# Side-chain swaps in a minibinder against acetolactate synthase

The target is acetolactate synthase from Paracoccaceae.

Target sequence: MGAAVPVPSGQAVTLQDVIWNVPGPDGMTTRFRFVAPAIAAGVDFDTAEADMIHLCEAFAVPRLTEFGPQSEQVVISLSDRALPFGDSAPDAVQFFESYRIEDGKCLWEMF

Starting binder sequence: SRGALERAVRLFKAEKFDEVAKEIIKILEKLRLDFLLAQHKDDLQYYGQKFDRLYGKAVKSGDKARAEESARGYRERMRRILRLYLREIEKALN

The two are predicted to dock like this:
């Protein structure tokens, strides 16, 4: 588990792992998966959405620009505990959001 | 196997997307394509949760137009996702 990553809400967020540059329906996609225990204890989706946009622009984009391949999409996920990829434990709380990357910005799309 | 893929494609053309998603899981499990299976499950969870949230909010607020927009968007997203995984299975069988 990595060091804490600052987010607007102030909740504890740590990076679990990164799934680099795999094919997705909107192009090559990189998934940054974070642990944020507070989402099980009262942080709602609207609050977490501001955190996820921040994580996309301040954490994910710089790492794609410097180290990673050119991905067209970024998925940010928060889970209340570390989970194996693809494991949707029924008692776990998870929030997800996908963003298109354009000029260093993370753009939200409804679907 | 090739026959299972052909069955899933027929279901896809009939737009029976819930059935297609389940067939893709079975095929990926049988082929031991664990990473692709994890991706598929993650996509199903993500877009399902997103639909429930957006559709539920629109219905609660009485915004029928937004509810219909959410349902159309979700269905089209699922079509694109399921097409992707059928294509990836086809590649793996070739």
């Amino acid at each position: 588990m990595g060091a804490a990553v600052p987010v607007p809400s102030g909740q504890a967020v740590t990076l679990q792992d990164v799934i680099w540059n795999v094919p997705g329906p909107d192009g090559m996609t990189t998934r940054f998966r974070f642990v944020a225990p507070a989402i099980a204890a009262g942080v709602d989706f609207d609050t977490a959405e501001a955190d996820m946009i921040h994580l996309c622009e301040a954490f994910a984009v710089p790492r794609l620009t410097e180290f990673g391949p050119q991905s067209e999409q970024v998925v940010i996920s928060l889970s209340d505990r570390a989970l194996p990829f693809g494991d949707s434990a029924p008692d776990a709380v998870q929030f997800f959001e996908s963003y298109r990357i354009e000029d260093g910005k993370c753009l939200w799309e409804m679907f | 196997s090739r026959g299972a893929l052909e069955r899933a494609v027929r279901l896809f053309k009939a737009e029976k997307f819930d059935e297609v998603a389940k067939e893709i899981i079975k095929i990926l499990e049988k082929l031991r394509l664990d990473f692709l299976l994890a991706q598929h499950k993650d996509d199903l969870q993500y877009y399902g949760q997103k639909f429930d949230r957006l559709y539920g909010k629109a219905v609660k607020s009485g915004d029928k137009a937004r509810a219909e927009e959410s349902a159309r968007g979700y269905r089209e997203r699922m079509r694109r996702i399921l097409r992707l995984y059928l294509r990836e299975i086809e590649k793996a069988l070739n």

All structures and binding effects described here are computed predictions, and none is an experimental measurement.

1. D42→Y/R53→K is predicted to diminish binding sharply relative to the starting binder, the first template. On binder helix 3, D42 pairs with target R31 and R53 with target E97. Y42 adds packing against target F96, but both salt bridges disappear, as does the one from binder K50 to E97. Lost charge pairing probably outweighs the new packing.

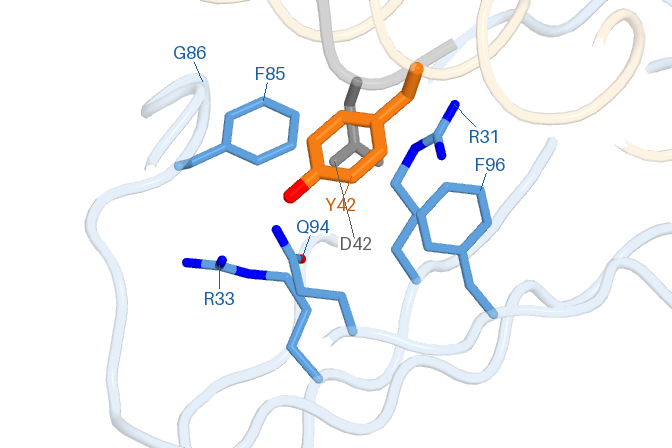
D42→Y near target R31, F85 and F96, with the old side chain gray, the new one orange and target residues blue. Throughout, dashed lines are the polar contacts of just the one model drawn; the text follows the consensus of the predictions, so the two can differ.

2. Q39→M/L54→Y/R77→D is a far poorer predicted binder. M39 cannot keep glutamine's hydrogen bond to the target P23 backbone. On helix 4, D77 gives up a salt bridge to target D26 and a backbone hydrogen bond to target F111. Y54 spreads across target W108, M110 and F111, apparently too little compensation for the missing polar contacts.

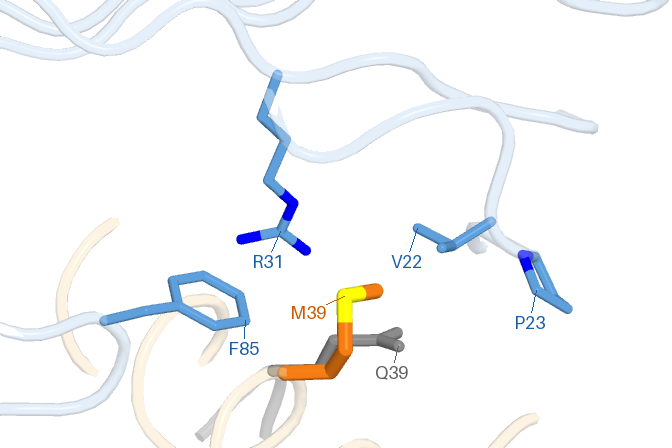
Q39→M beside target V22, P23 and F85.

3. R53→V/Y74→I brings a large predicted loss. In the template, R53 lies against target F45 and pairs with target E97, while Y74 rests on target F111. The shorter, branched replacements may not reach these partners, but the variant cannot be placed reliably on the target, so its contacts are unknown.

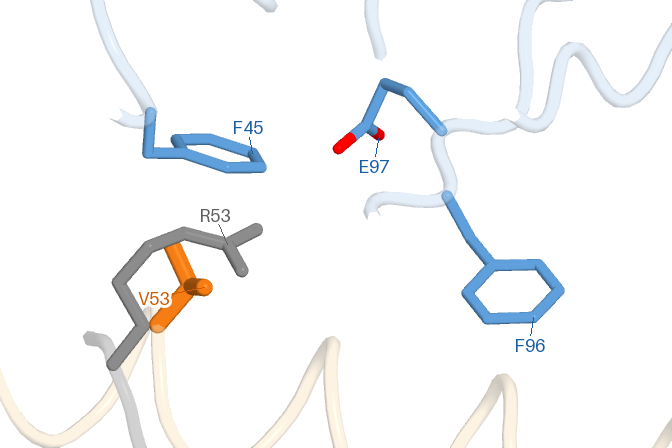
R53→V with target F45, F96 and E97.

4. F35→Y/Q45→I is computed to be unfavorable. Binder F35 sits in a nonpolar patch formed by target I19, V22 and F85. Y35 retains only F85, perhaps because its hydroxyl suits the patch poorly. Further along helix 3, I45 loses glutamine's contacts with target S88 and F96, so either swap could be responsible.

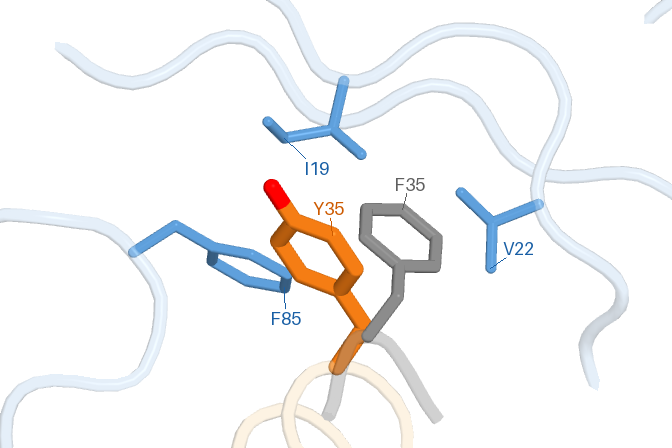
F35→Y among target I19, V22 and F85.

5. A38→W/K50→F/Y74→L is predicted to be very harmful. Template K50 pairs with target E97 and hydrogen-bonds to the backbone of target E109 and M110, which a phenylalanine side chain cannot do. The other swaps add bulk where A38 meets target F85 and remove a ring beside target F111. No dependable bound arrangement emerges, leaving the cause uncertain.

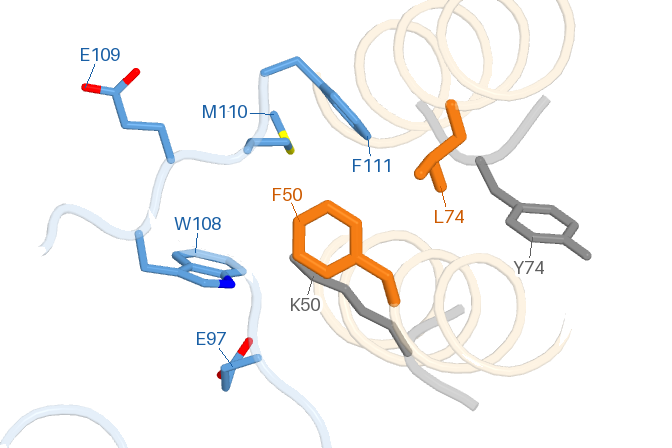
K50→F/Y74→L with target E97 and W108 through F111.

6. F35→Y/K50→R/R53→D is computed to be strongly unfavorable. The modelled complex is too uncertain to yield contacts. D53 puts an acid where the template has a salt bridge to target E97, making repulsion plausible, though the added hydroxyl at binder position 35 and the larger cation at 50 may also matter.

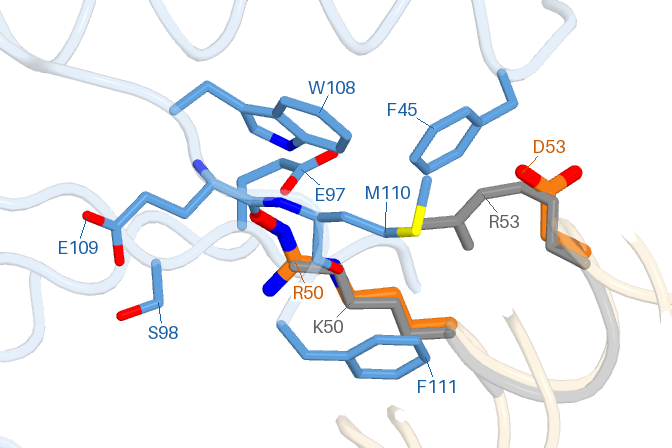
K50→R/R53→D near target F45, E97 and M110.

7. K50→M/G73→L/L84→M gives a predicted loss. M50 still lies against target W108 and F111 but lacks lysine's salt bridge and backbone hydrogen bonds. On helix 4, L73 reaches target M110 and F111, and M84 extends from target G24 to P23 and P25. The extra packing seemingly fails to offset the losses, which include binder E69's contact with M110.

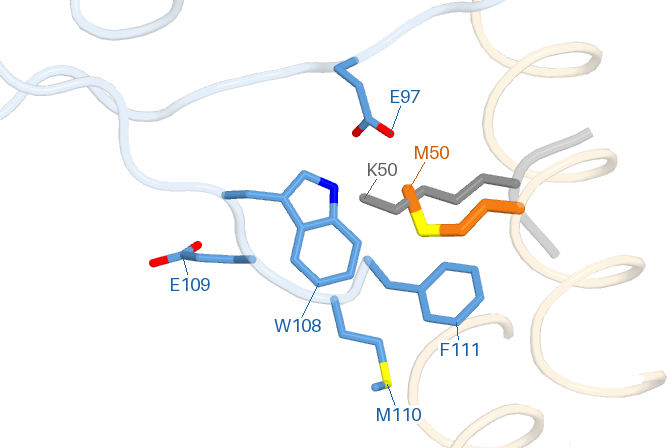
K50→M beside target E97, W108 and F111.

8. R77→K/L84→F is predicted to boost binding greatly, and this variant becomes the template. K77 keeps the salt bridge to target D26 and the packing on target F111, losing arginine's backbone hydrogen bond. Where L84 meets only target G24, F84 covers P23, G24 and P25. A flat ring plausibly suits this proline and glycine surface; M84 reaches the same residues in variant 7, so shape may matter beyond reach. Neither swap is tested alone.

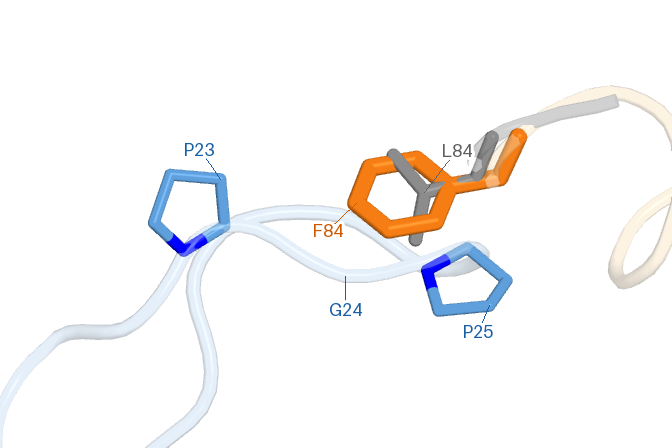
L84→F against target P23, G24 and P25.

9. Y46→V/E69→I/S70→V is a better predicted binder, and all three swaps join the template. V46 keeps target F96 but surrenders tyrosine's hydrogen bonds to target E97 and S98. I69 stays on target M110, and V70 settles against target M110 and F111, which serine only grazes. Binder K41, Y47 and Q49 gain contacts with target G86, S98 and Q94, respectively. The benefit may come from nonpolar cover around M110, a resettled helix 3, or both.

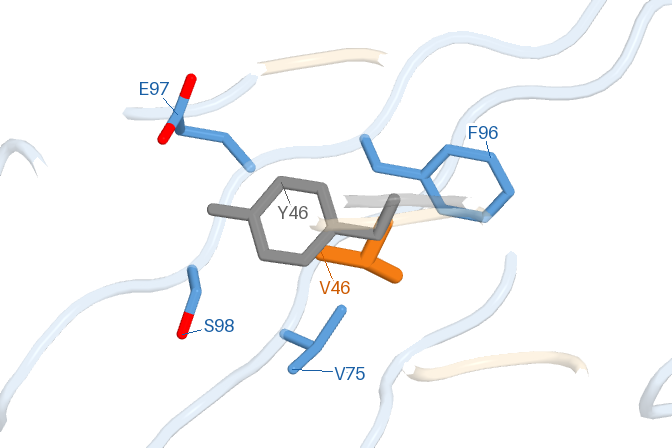
Y46→V with target V75, F96, E97 and S98.

10. Q45→L/L54→V/F84→Y leaves predicted binding about the same, so the template stands. L45 holds target F96 and adds S88, while V54 holds target W108 and adds M110. Y84 remains over target G24 and P25 and hydrogen-bonds to the P23 backbone. Packing lost by binder Q49, K50 and I69 may cancel these additions.

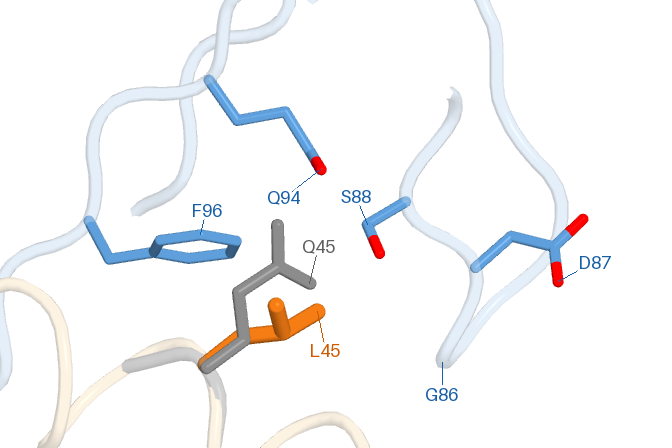
Q45→L near target S88, Q94 and F96.

11. D42→E/V46→I is predicted to be harmless, with no gain to carry forward. Each swap adds a carbon and preserves the chemistry. E42 still pairs with target R31 and now touches target F96, while I46 extends from F96 to target V75. Set beside variant 1, this suggests that charge matters more than length at position 42.

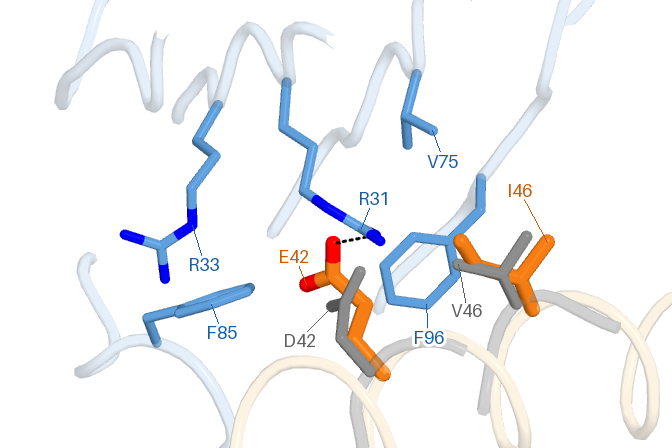
D42→E/V46→I with target R31, V75, F85 and F96.

12. V46→W/R80→Y/F84→V produces a large predicted loss. W46 finds no partner beyond target F96, and its binder neighbors Q45 and Y47 lose hold of target F96 and S98, suggesting crowding. Y80 stays on target P25 without arginine's salt bridge to target D26, and V84 scarcely reaches target G24 and P25. Any of the three could contribute.

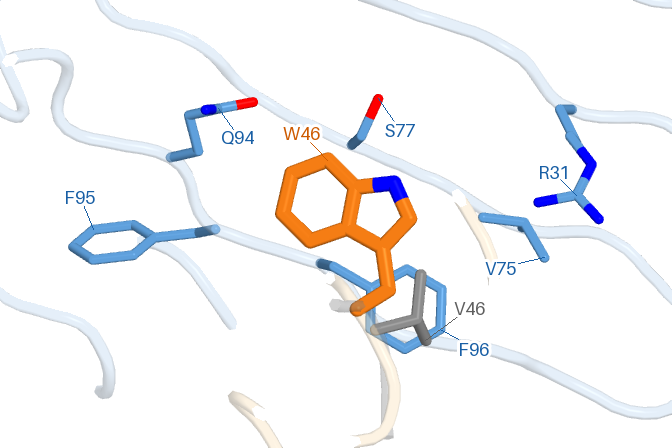
V46→W among target R31, V75 and F96.

13. R53→V/G73→W/F84→M is computed to be highly unfavorable. V53 still touches target F45 but cannot pair with target E97, and M84 leaves target P23 uncovered. W73 lies against target F111, while binder K50 loses its contacts with target M110. The missing salt bridge is a reasonable suspect, although the other swaps cannot be excluded.

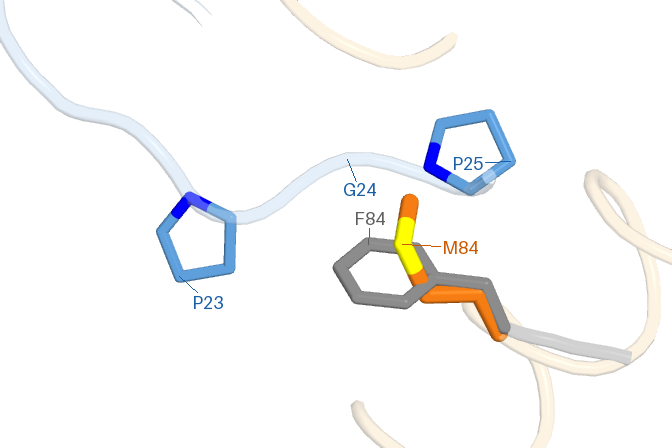
F84→M beside target P23, G24 and P25.

14. A38→R/K50→S/G73→L is computed to be roughly neutral and is not kept. S50 retains only target F111, shedding lysine's salt bridge and backbone hydrogen bonds. Meanwhile, R38 adds a hydrogen bond to the target F85 backbone, and L73 fills space against target M110 and F111. Either these additions compensate, or K50 contributes less than its many contacts suggest.

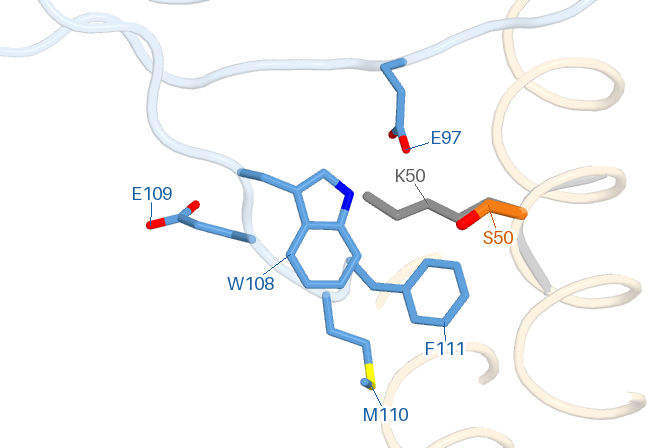
K50→S with target E97, M110 and F111.

15. S1→P/K50→R/I69→E makes little difference to predicted binding, and the template is unchanged. Binder position 1 has no lasting target contact in either form. R50 preserves the salt bridge to target E97 and adds a hydrogen bond to the target S98 backbone. E69 touches target M110 as isoleucine does, hinting that I69 is not the main source of the gain in variant 9.

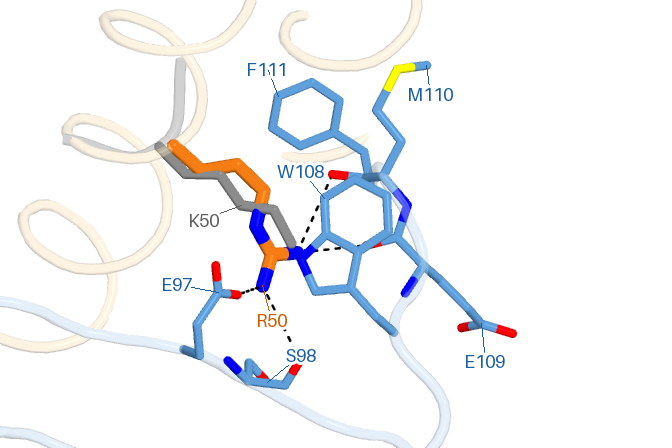
K50→R near target E97, S98, E109 and M110.

16. K50→E/F84→Y yields neither a clear predicted gain nor a loss, and is not adopted. E50 places a negative charge near target E97, although it hydrogen-bonds to the target F111 backbone. Y84 again bonds to the target P23 backbone. The contacts do not fully explain why the charge reversal is tolerated, but lysine's salt bridge appears dispensable in this setting.

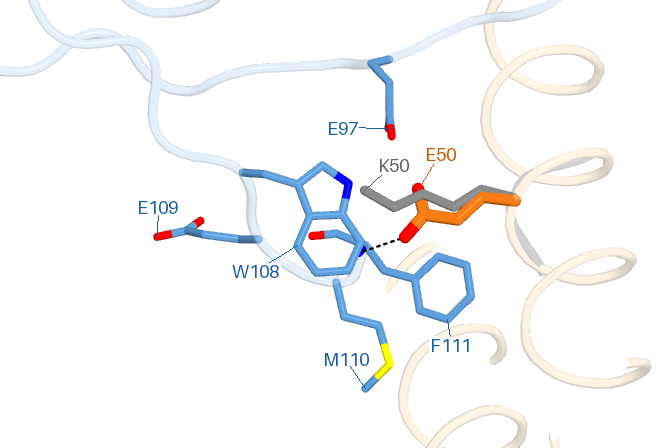
K50→E beside target E97 and F111.

17. Q39→Y/K50→I/I81→F is predicted to diminish binding. Y39 trades the hydrogen bond to the target P23 backbone for contact with target V22, and binder F35 loses its whole patch of target I19, V22 and F85. I50 keeps only target F111, and F81 stays on target P25. Since S50 is tolerated with equally sparse contacts, disruption around binder positions 35 and 39 seems the likelier cause.

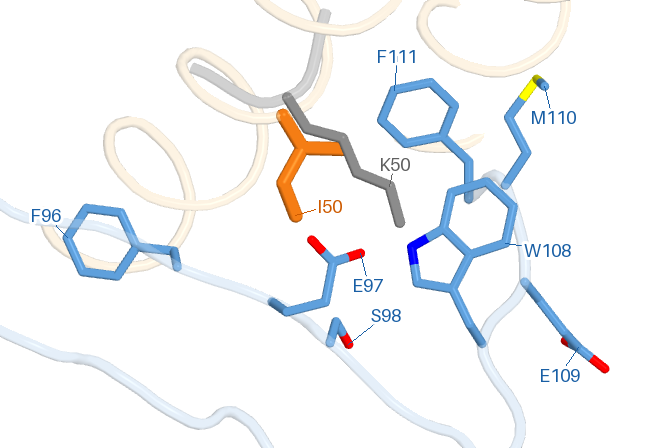
K50→I with target E97, W108 and F111.

18. Q45→R/Y74→F is about as good a predicted binder as the template, which stays. R45 keeps target F96 and adds S88, while binder K41 loses target G86. F74 rests on target F111 as tyrosine does, suggesting that the ring is sufficient without its hydroxyl.

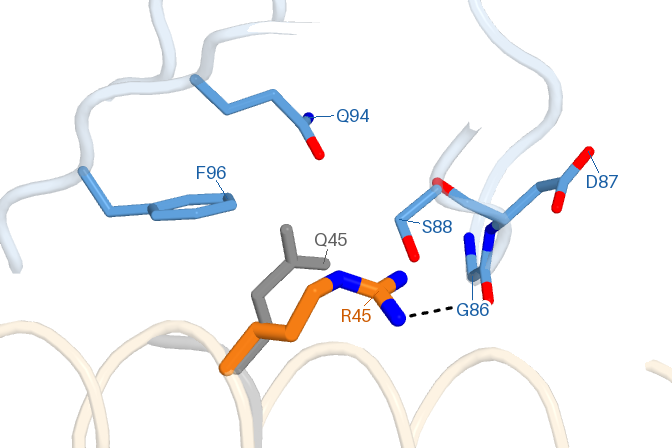
Q45→R near target G86, S88 and F96.

19. G3→L/Q45→R/K50→R is predicted to be harmless but offers no advantage, so it is not kept. Position 3, on binder helix 1, makes no persistent target contact before or after. R45 and R50 add hydrogen bonds to the backbone of target D87 and S98, respectively, while binder Q49 loses packing on target F96. The new bonds may do little more than replace bonds to water.

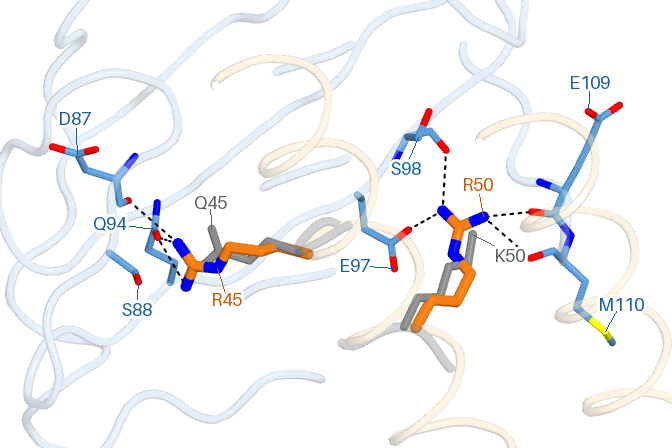
Q45→R/K50→R with target D87, E97, S98 and M110.

The best design overall is variant 9, a far better predicted binder than the start, with a confidently modelled interface. It carries Y46→V/E69→I/S70→V/R77→K/L84→F.

Final binder sequence: SRGALERAVRLFKAEKFDEVAKEIIKILEKLRLDFLLAQHKDDLQVYGQKFDRLYGKAVKSGDKARAEIVARGYREKMRRILRFYLREIEKALN

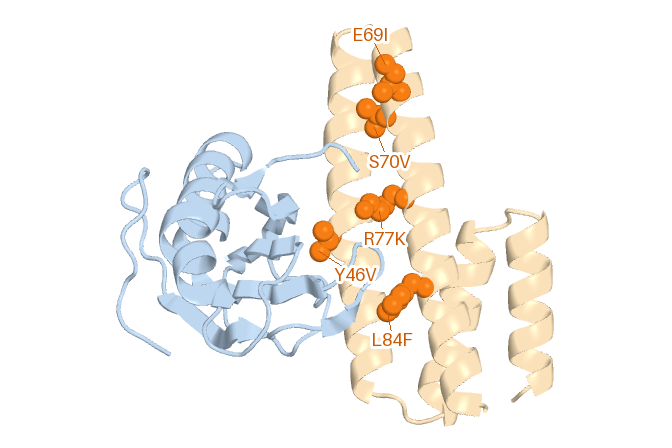
The final complex, with the target pale blue, the binder pale orange and side chains that differ from the start as orange spheres.

The predictions favor a binder whose helices 3 and 4 cover the target's nonpolar patches and pair with the charges between them. Because every variant combines swaps, the preferences at single positions are inferences. On helix 4, they point to an aromatic ring, F or Y, at 84 over target P23 to P25, with I81 alongside and positive side chains at 77 and 80 facing target D26. Around target M110 and F111, they favor a small nonpolar residue such as valine at 70 and a ring at 74.

On helix 3, the favored pattern is F35 against target I19, V22 and F85, with Q39 bonding to the target P23 backbone. Acids at 42 and 43 meet target R31, a compact V or I at 46 sits on target F96, and R53 spans target F45 and E97. Binder positions 45 and 69 are more permissive. So is 50, where R, S and E appear in neutral variants, although nonpolar replacements occur only in poorer ones.

The predictions argue against replacing binder R53, since every variant that does so, even with lysine, fares much worse. They also disfavor removing the charges that face target R31 and D26, putting tryptophan at binder position 46, or giving up the hydrogen bond at 39 or the rings at 74 and 84. Added contacts alone often bring no predicted gain, so the favored course is to improve nonpolar fit while keeping these pairings intact.